An antibody aimed at this site had to fit a surface on which charged, polar and aromatic side chains lay close together. The target, a protein designated Transporter (possibly a single domain of it), presented glutamates, arginines, tyrosines and tryptophans on its helices, with asparagines and isoleucines in the adjoining loops. The chemical problem was to cover the nonpolar patches while giving each buried polar group a partner in place of water. All structures and outcomes described here were predicted by computation, and none came from a binding experiment.

Target sequence: MAINMTQTNNPLHGITLEKLLTELVEHYGWEELGYRINIRCFNQDPSIKSSLKFLRKTEWARTKVEELYIRTKK

Starting antibody Fv, heavy and light variable domains: VH: EVQLVQSGAEVKKPGASVKVSCKASGYTFTDYNMHWVRQAPGQGLEWIGGINFLRGKTYYRRKFQGRVTMTADTSTSTVYMELSSLRSEDTAVYYCARGGDLRTGPALTLAYWGQGTLVTVSS VL: DVQVTQSPSSLSASVGDRVTITCRSSQSIKELRFPPYYSWYLHKPGKAPQLLIYDDTYRASGVPDRFSGSGSGTDFTLTISSLQPEDFATYYCLQALSKTLTFGQGTKVEIK

This is the structural model for those sequences.
């Protein structure tokens, strides 16, 4: 379901979904982010607010975003 | 259950055009990118281009720009690739391939493939 | 355009051998604004290609665990830990950048 929050090396420790998404958007921009995670809210009139609304209710999409964040911080 | 069924083999003369179809079933057609890949005899796989439905855009490999057009008919869940000004080196098997499913698998891959369509260009 | 080079172009091996195929991008790490994804495909004559490895290291559903992917930056590797008779095929890596997909030229694996 979610990333194991008990791992001491968890790069998501202490980061909110909003901050995580904001950093991804700053790094990739909406165009590239939408290609990597091909969901409607990243490709059609994207915004942080609308994307957070979708990600908070959609576990599989949140997981994909979190995986990309971890991959990006390597 | 995802299926991509392509139109049958084609024989064309140099200078002609060919239009290959790829009918999709078993998923929501416009939720996933569709790509075209070819393999000429004795050669490797070569990406030609693809359709990003969510953005409403097509993208082509530079060497095909100007000769290829990719379109879709959402009412029949069918993607088409038309290649014009055919040359003998365009002889190849042409595949459609759908991108991965974010919910259950990879995003930036070619997870499901059609059976291939042989296009032969000869005089 | 980006070129992706596989090595070797062909090899012969026996059942049970470890086989390693390497995929390298013509772009340096400094030239890549965004990290690409790599995937690996098996292609047998008369059949459509089959996805083996996605997102650099993950096996696709139904793929035996003798197949593994590894690597970083611009160099990625497919390993077959114990070659089986059904593994006779041509293998392709695919580098995915957002708007473009680039195949390596292929590696033909022949069983002695």
């Amino acid at each position: 379901m979610a990333i194991n929050m008990t791992q001491t090396n968890n790069p998501l420790h202490g980061i909110t979904l909003e901050k995580l998404l904001t950093e991804l958007v700053e790094h990739y921009g909406w165009e590239e982010l939408g290609y990597r995670i091909n969901i409607r809210c990243f490709n059609q009139d994207p915004s942080i607010k609308s994307s957070l609304k979708f990600l908070r209710k959609t576990e599989w999409a949140r997981t994909k975003v979190e995986e990309l964040y971890i991959r990006t911080k390597k | 259950e995802v299926q991509l069924v392509q139109s049958g083999a084609e024989v064309k003369k140099p200078g002609a055009s060919v239009k290959v179809s790829c009918k999709a079933s078993g998923y929501t057609f416009t939720d996933y990118n569709m790509h075209w890949v070819r393999q000429a005899p004795g050669q490797g796989l070569e990406w030609i281009g693809g359709i990003n439905f969510l953005r409403g855009k097509t993208y082509y490999r530079r060497k095909f720009q100007g000769r290829v057009t990719m379109t879709a008919d959402t009412s029949t869940s069918t993607v088409y690739m038309e290649l014009s000004s055919l040359r003998s080196e365009d002889t190849a098997v042409y595949y459609c391939a759908r991108g991965g499913d974010l919910r259950t698998g990879p995003a930036l891959t070619l997870a499901y493939w059609g059976q291939g369509t042989l296009v032969t260009v000869s005089s | 355009d980006v070129q992706v080079t596989q090595s070797p172009s062909s090899l012969s091996a026996s059942v049970g051998d470890r086989v390693t195929i390497t995929c390298r991008s013509s772009q340096s790490i400094k030239e890549l604004r965004f990290p690409p994804y790599y995937s690996w495909y098996l292609h047998k004559p008369g059949k459509a290609p089959q996805l083996l490895i996605y997102d650099d290291t993950y096996r696709a559903s139904g793929v035996p665990d003798r197949f593994s992917g590894s690597g970083s930056g611009t160099d990625f590797t497919l390993t077959i830990s114990s070659l089986q008779p059904e593994d006779f095929a041509t293998y392709y890596c695919l580098q995915a950048l957002s708007k473009t997909l680039t195949f390596g030229q292929g590696t033909k694996v022949e069983i002695k």

Residues are numbered sequentially along each chain, not by an antibody numbering scheme. Antibody residues are marked heavy or light, and all others belong to the target. Each mutant was made from, and compared with, the parent sequence, meaning the best design up to that point.

The first mutant carried light K99M in CDR-L3, where the lysine formed a salt bridge with target E31 and lay against Y35. Computed binding stayed about the same. Methionine kept the contact with Y35 but could not pair with the glutamate. Exposed salt bridges often repay little more than the cost of desolvating their charges, which may explain why this one was dispensable.

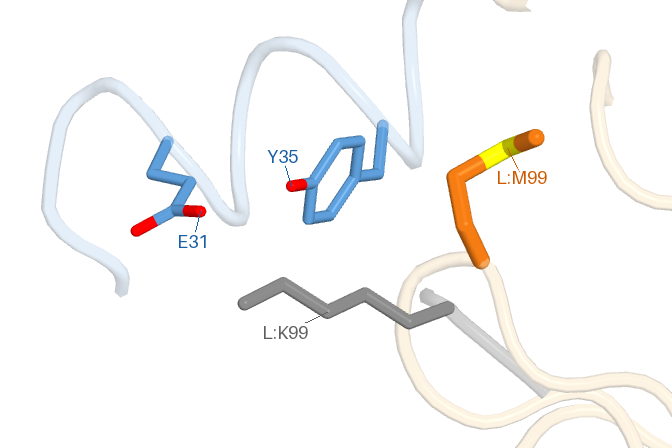
Light K99M is shown with target E31 and Y35, the old side chain in gray, the new one in orange and the target residues in blue. These views use one predicted model apiece and draw its polar contacts as dashes; the text follows the consensus of the predictions, so the two can differ.

Heavy Y59L replaced a CDR-H2 tyrosine that both rested against target Y35 and hydrogen-bonded to it. The mutant scored about level with the parent sequence. Leucine made no hydrogen bond and only grazed Y35, so the tyrosine's contacts apparently contributed less than their appearance suggested.

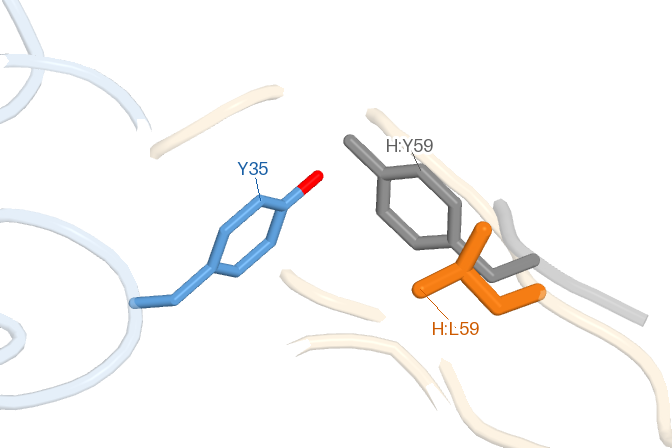
Heavy Y59L is shown beside target Y35.

In heavy N52P + R103K, one edit removed a CDR-H2 asparagine in faint contact with target Y35 and N38, and the other a CDR-H3 arginine lying against W60. No appreciable change in affinity was expected. Proline brushed Y35, and lysine retained the W60 contact, plausibly because it too has a long aliphatic stem. The hydrogen bond from heavy N33 to target N38 disappeared without an evident net cost.

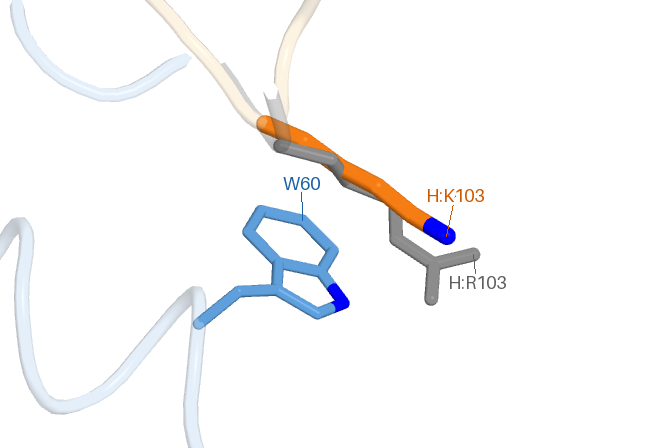
Heavy R103K is shown with target W60.

Heavy D31G + light F34I altered the first CDR of each chain. The aspartate lay just within reach of target N38 and R40, while the phenylalanine covered H27, Y28 and E32. Computed binding was essentially unchanged. Glycine made no lasting contact, and isoleucine kept Y28 and E32 but missed H27. A backbone hydrogen bond appeared from light R33 to target H27 and may have offset the lost packing.

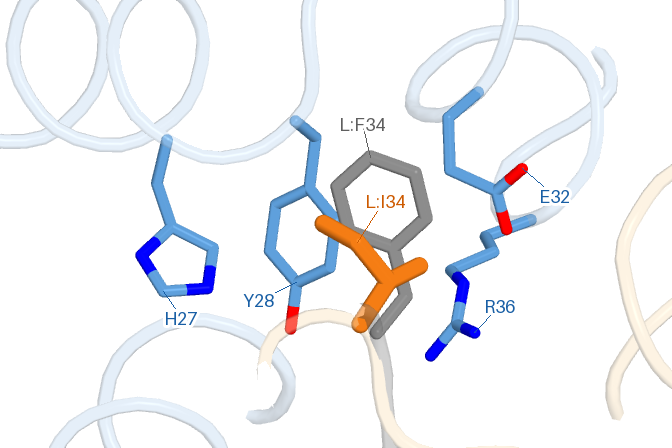
Light F34I is shown among target H27, Y28, E32 and R36.

The next mutant was heavy L54E + light Y37D. The leucine, in CDR-H2, nestled against target N38, I39, R40 and N43, with its backbone hydrogen-bonded to Q44. The tyrosine, in CDR-L1, lay against R36 and R71. This mutant scored below the parent sequence. Glutamate kept N38, N43 and the backbone bond but lost I39 and R40, aspartate traded the tyrosine's packing for a salt bridge with R71, and light S98 no longer rested on Y35. The new charge pair probably could not repay the lost packing, although the cost could not be assigned to either edit.

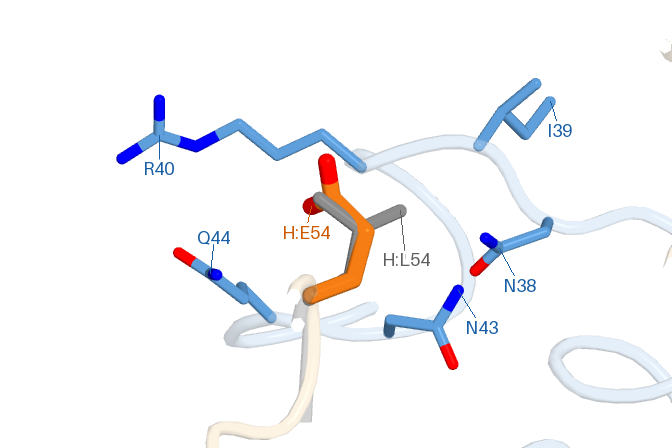
Heavy L54E is shown with target N38, I39, R40, N43 and Q44.

Heavy R103W + light P36Q changed the arginine next to target W60 and a CDR-L1 proline whose backbone hydrogen-bonded to R71. Computed binding went down. Tryptophan still lay against W60, but glutamine lost the backbone bond and only skimmed R36 and R71, while light P35 gained contact with Y28. Proline restricts the backbone and may have held the loop in position for R71, but a penalty from the bulky tryptophan could not be excluded.

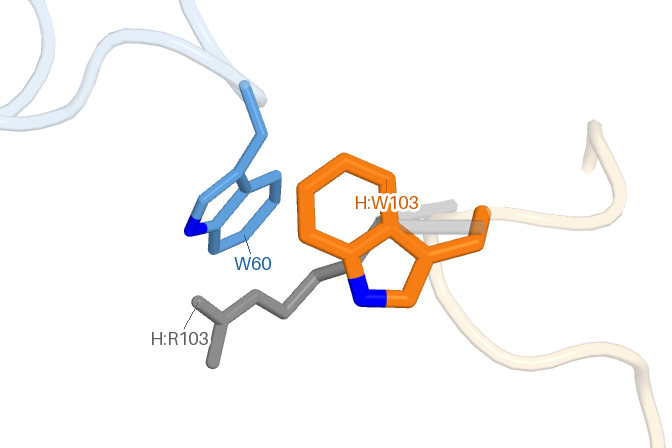
Heavy R103W is shown beside target W60.

Heavy R55E + light Y37R reversed a charge in CDR-H2 and added one in CDR-L1. The original arginine stretched along target E31, Y35 and N43 and hydrogen-bonded to N43, and the tyrosine touched R36 and R71. Together the edits were expected to reduce affinity sharply. The complex could not be modelled reliably, so no new contacts could be read. Repulsion was a reasonable inference, since a glutamate had been placed near target E31 and an arginine near the target's own arginines.

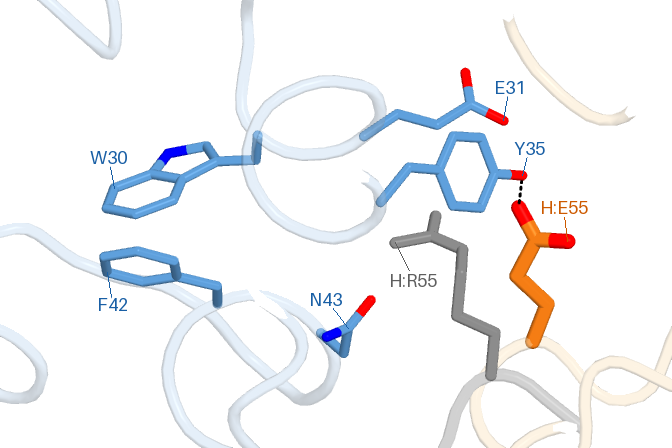
Heavy R55E is shown with target W30, E31, Y35, F42 and N43.

Heavy R103E, made alone, reversed the charge of the residue lying against target W60. The mutant scored on a par with the parent sequence. Glutamate made no persistent contact with the target, which suggested that neither the positive charge nor the packing at this position mattered much.

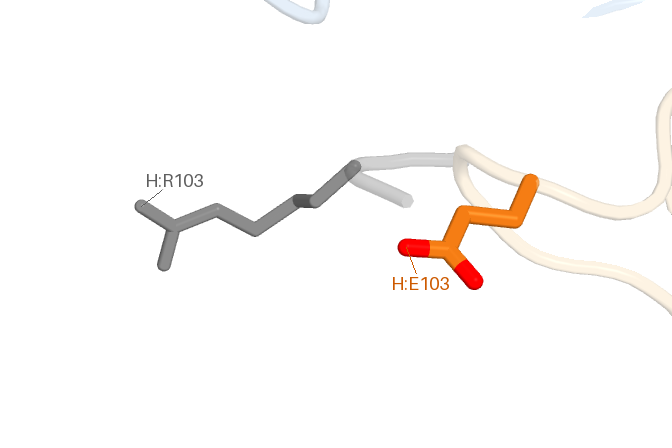
Heavy R103E is shown with the old binder laid onto the new pose and no target residue near enough to draw.

Heavy D31Q + L102W combined an edit at the aspartate near target N38 and R40 with one in CDR-H3. There the leucine touched I37, N38 and W60, and its backbone hydrogen-bonded to K64. Computed binding held steady. Glutamine remained marginal, and tryptophan kept N38, W60 and the backbone bond but not I37. The larger ring seemed to be accommodated without finding more useful surface.

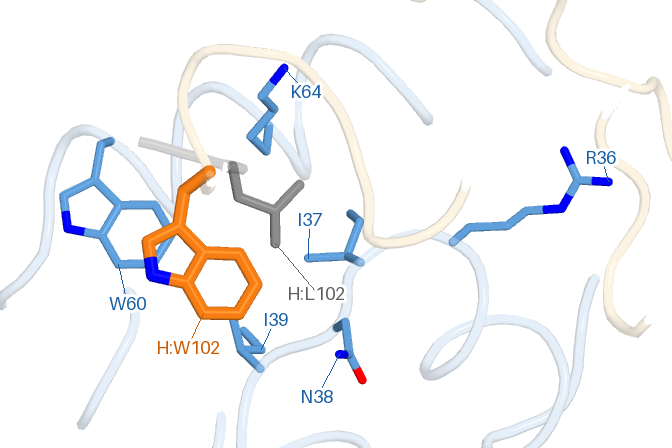
Heavy L102W is shown among target R36, I37, N38, I39, W60 and K64.

Heavy D31Q was then made by itself, again replacing the aspartate that grazed target N38 and R40. It was expected to leave affinity much as it was. Glutamine only brushed N38, as suited a position on the rim. This also made it unlikely that large opposing effects had cancelled in the preceding mutant. The starting design remained the parent sequence.

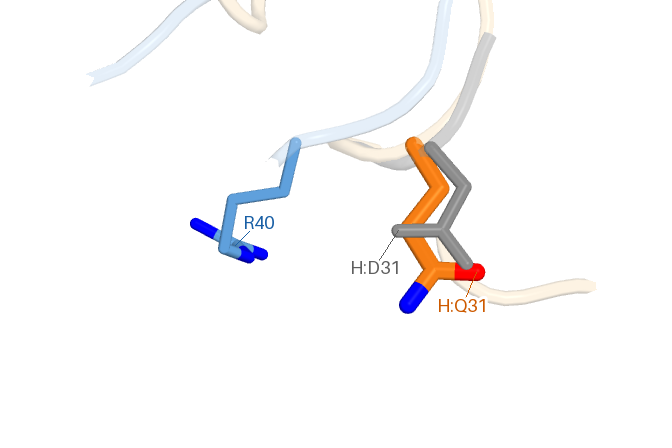
Heavy D31Q is shown near target R40.

Heavy P106S + L108Y lay within CDR-H3, where the proline had no regular contact with the target and the leucine rested on R36. Computed binding went up, and both edits entered the parent sequence. Serine now touched R36, while tyrosine lay against E32 and Y35 and hydrogen-bonded to E32. The changes spread to other loops: heavy N52 gained packing and a hydrogen bond with Y35, and heavy R55 bonded to the backbone of F42. Meanwhile heavy N33 lost its bond to N38, and heavy L54 drew away from N38 and I39. Removing the proline may have let the loop settle differently, but this mutant could not separate that effect from the tyrosine's.

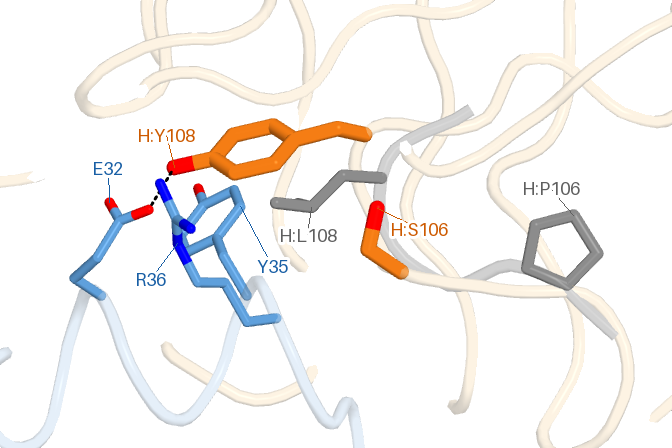
Heavy P106S + L108Y is shown with target E32, Y35 and R36, the old binder laid onto the new pose.

Heavy L54R replaced a leucine that now touched target R40 and N43 and still bonded to Q44 through its backbone. The mutant scored far below the parent sequence. Arginine lay against N38 and hydrogen-bonded to its backbone, but brought a positive charge close to R40. Heavy N52 and heavy A107 lost hydrogen bonds with Y35, and heavy S106 left R36. Bonds gained from light P36 to R71 and from light S98 to E32 did not compensate. Repulsion probably contributed, but because the earlier mutant with glutamate here had also fared poorly, the simplest reading was a preference for an uncharged, nonpolar side chain.

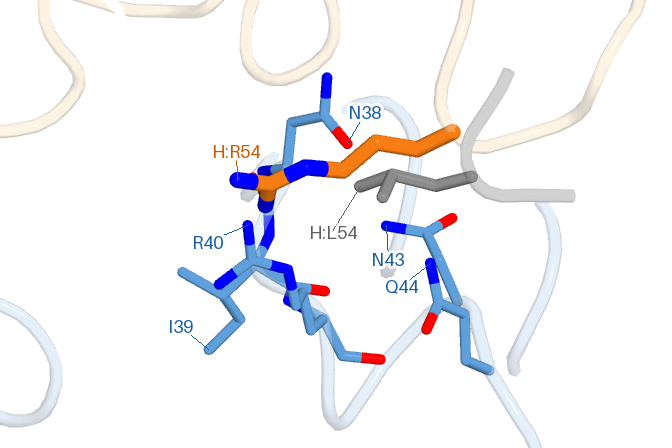
Heavy L54R is shown with target N38, I39, R40, N43 and Q44.

Heavy N52Q added a methylene group to the asparagine that touched and hydrogen-bonded to target Y35. The edit was expected to enhance affinity and was carried forward. Glutamine still lay against Y35, but its hydrogen bonds went to N38, N43 and the backbone of G34. Heavy N33 regained its bond to N38, and heavy L54 returned to N38 and I39. Lost in exchange were a salt bridge from heavy K57 to E31, the contact of heavy S106 with R36, and the backbone bond between heavy A107 and Y35. The longer side chain probably carried its amide to polar partners that asparagine could not easily reach.

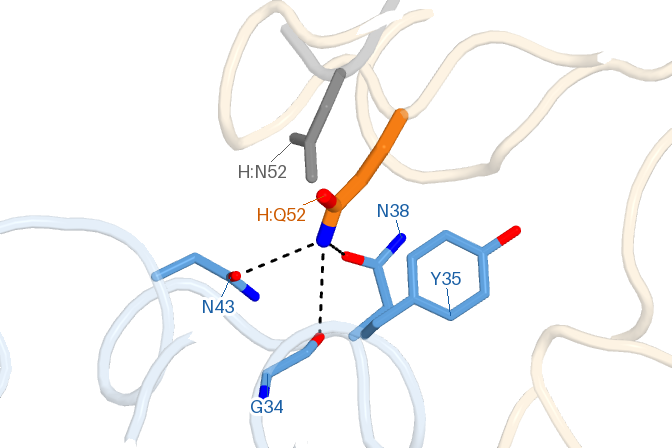
Heavy N52Q is shown with target G34, Y35, N38 and N43.

Heavy G99T + Y108L replaced a CDR-H3 glycine that made no sustained target contact and restored leucine where the tyrosine, by now, lay against target Y35 and R36. The mutant scored above the parent sequence and took its place. Leucine covered the same residues, threonine stayed out of steady contact, and the salt bridge from heavy K57 to E31 returned. Contacts at the edited positions did not explain the gain. Threonine may have stiffened the loop, but neither edit was tested alone.

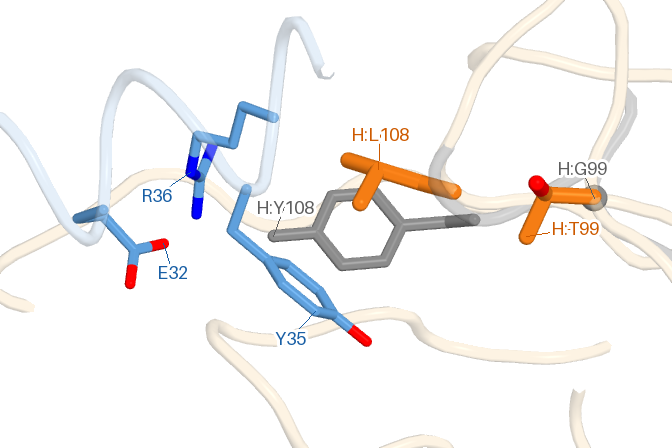
Heavy G99T + Y108L is shown with target E32, Y35 and R36.

Light F34Y added a hydroxyl to the ring covering target H27, Y28 and E32. Computed binding hardly moved, and the edit was not kept. Tyrosine touched the same residues, and its hydroxyl apparently found no useful partner.

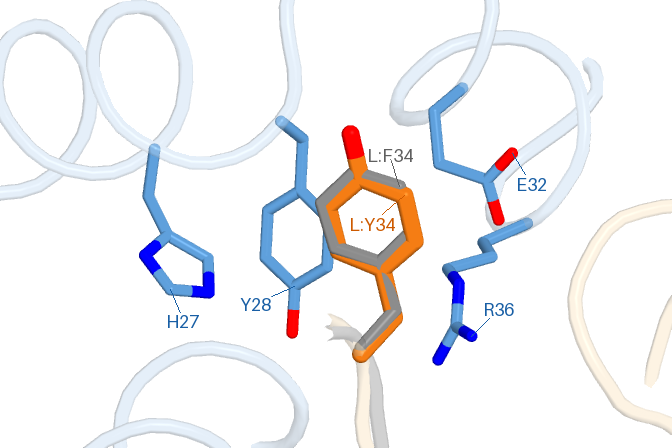
Light F34Y is shown among target H27, Y28, E32 and R36.

The best design overall therefore differed from the start by heavy N52Q + G99T + P106S, with leucine back at heavy position 108 and the light chain unchanged. It scored far above the starting design, and its interface was predicted with confidence.

Final sequence: VH: EVQLVQSGAEVKKPGASVKVSCKASGYTFTDYNMHWVRQAPGQGLEWIGGIQFLRGKTYYRRKFQGRVTMTADTSTSTVYMELSSLRSEDTAVYYCARTGDLRTGSALTLAYWGQGTLVTVSS VL: DVQVTQSPSSLSASVGDRVTITCRSSQSIKELRFPPYYSWYLHKPGKAPQLLIYDDTYRASGVPDRFSGSGSGTDFTLTISSLQPEDFATYYCLQALSKTLTFGQGTKVEIK

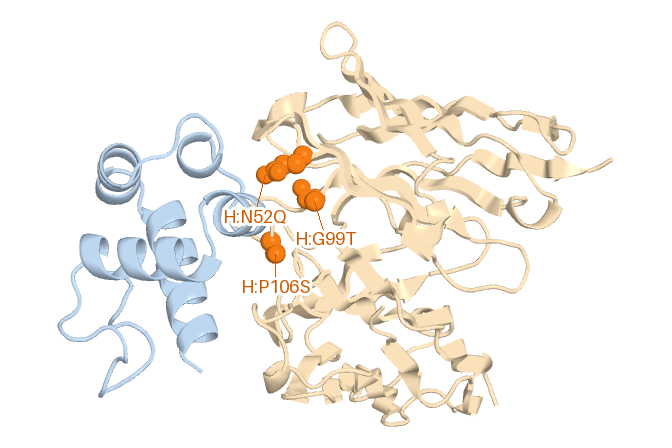
The whole final complex is shown with the target in pale blue, the binder in pale orange and the side chains that differ from the start as orange spheres.

Taken together, the predictions favored a binder whose CDR-H2 closely matched the target from G34 to Q44. That meant glutamine at heavy 52 to hydrogen-bond with N38 and N43, and leucine at heavy 54 to cover N38, I39, R40 and N43. The favored design also kept heavy R55 and heavy K57 near target E31. In CDR-H3, the preferred combination was heavy T99, S106 and L108, the leucine lying over target Y35 and R36 while the backbones of heavy L102 and G105 bonded to target K64. On the other chain, light P36, Y37 and D56 met target R71 with a backbone hydrogen bond, an aromatic ring and a negative charge, respectively.

The predictions tolerated the edits tried at heavy 31, 59 and 102 and at light 34 and 99, as well as lysine or glutamate at heavy 103. They most clearly disfavored arginine at heavy 54, beside target R40. On the less certain evidence of paired edits, they also argued against glutamate at heavy 54 or 55, a charge of either sign in place of light Y37, and the loss of light P36 together with tryptophan at heavy 103.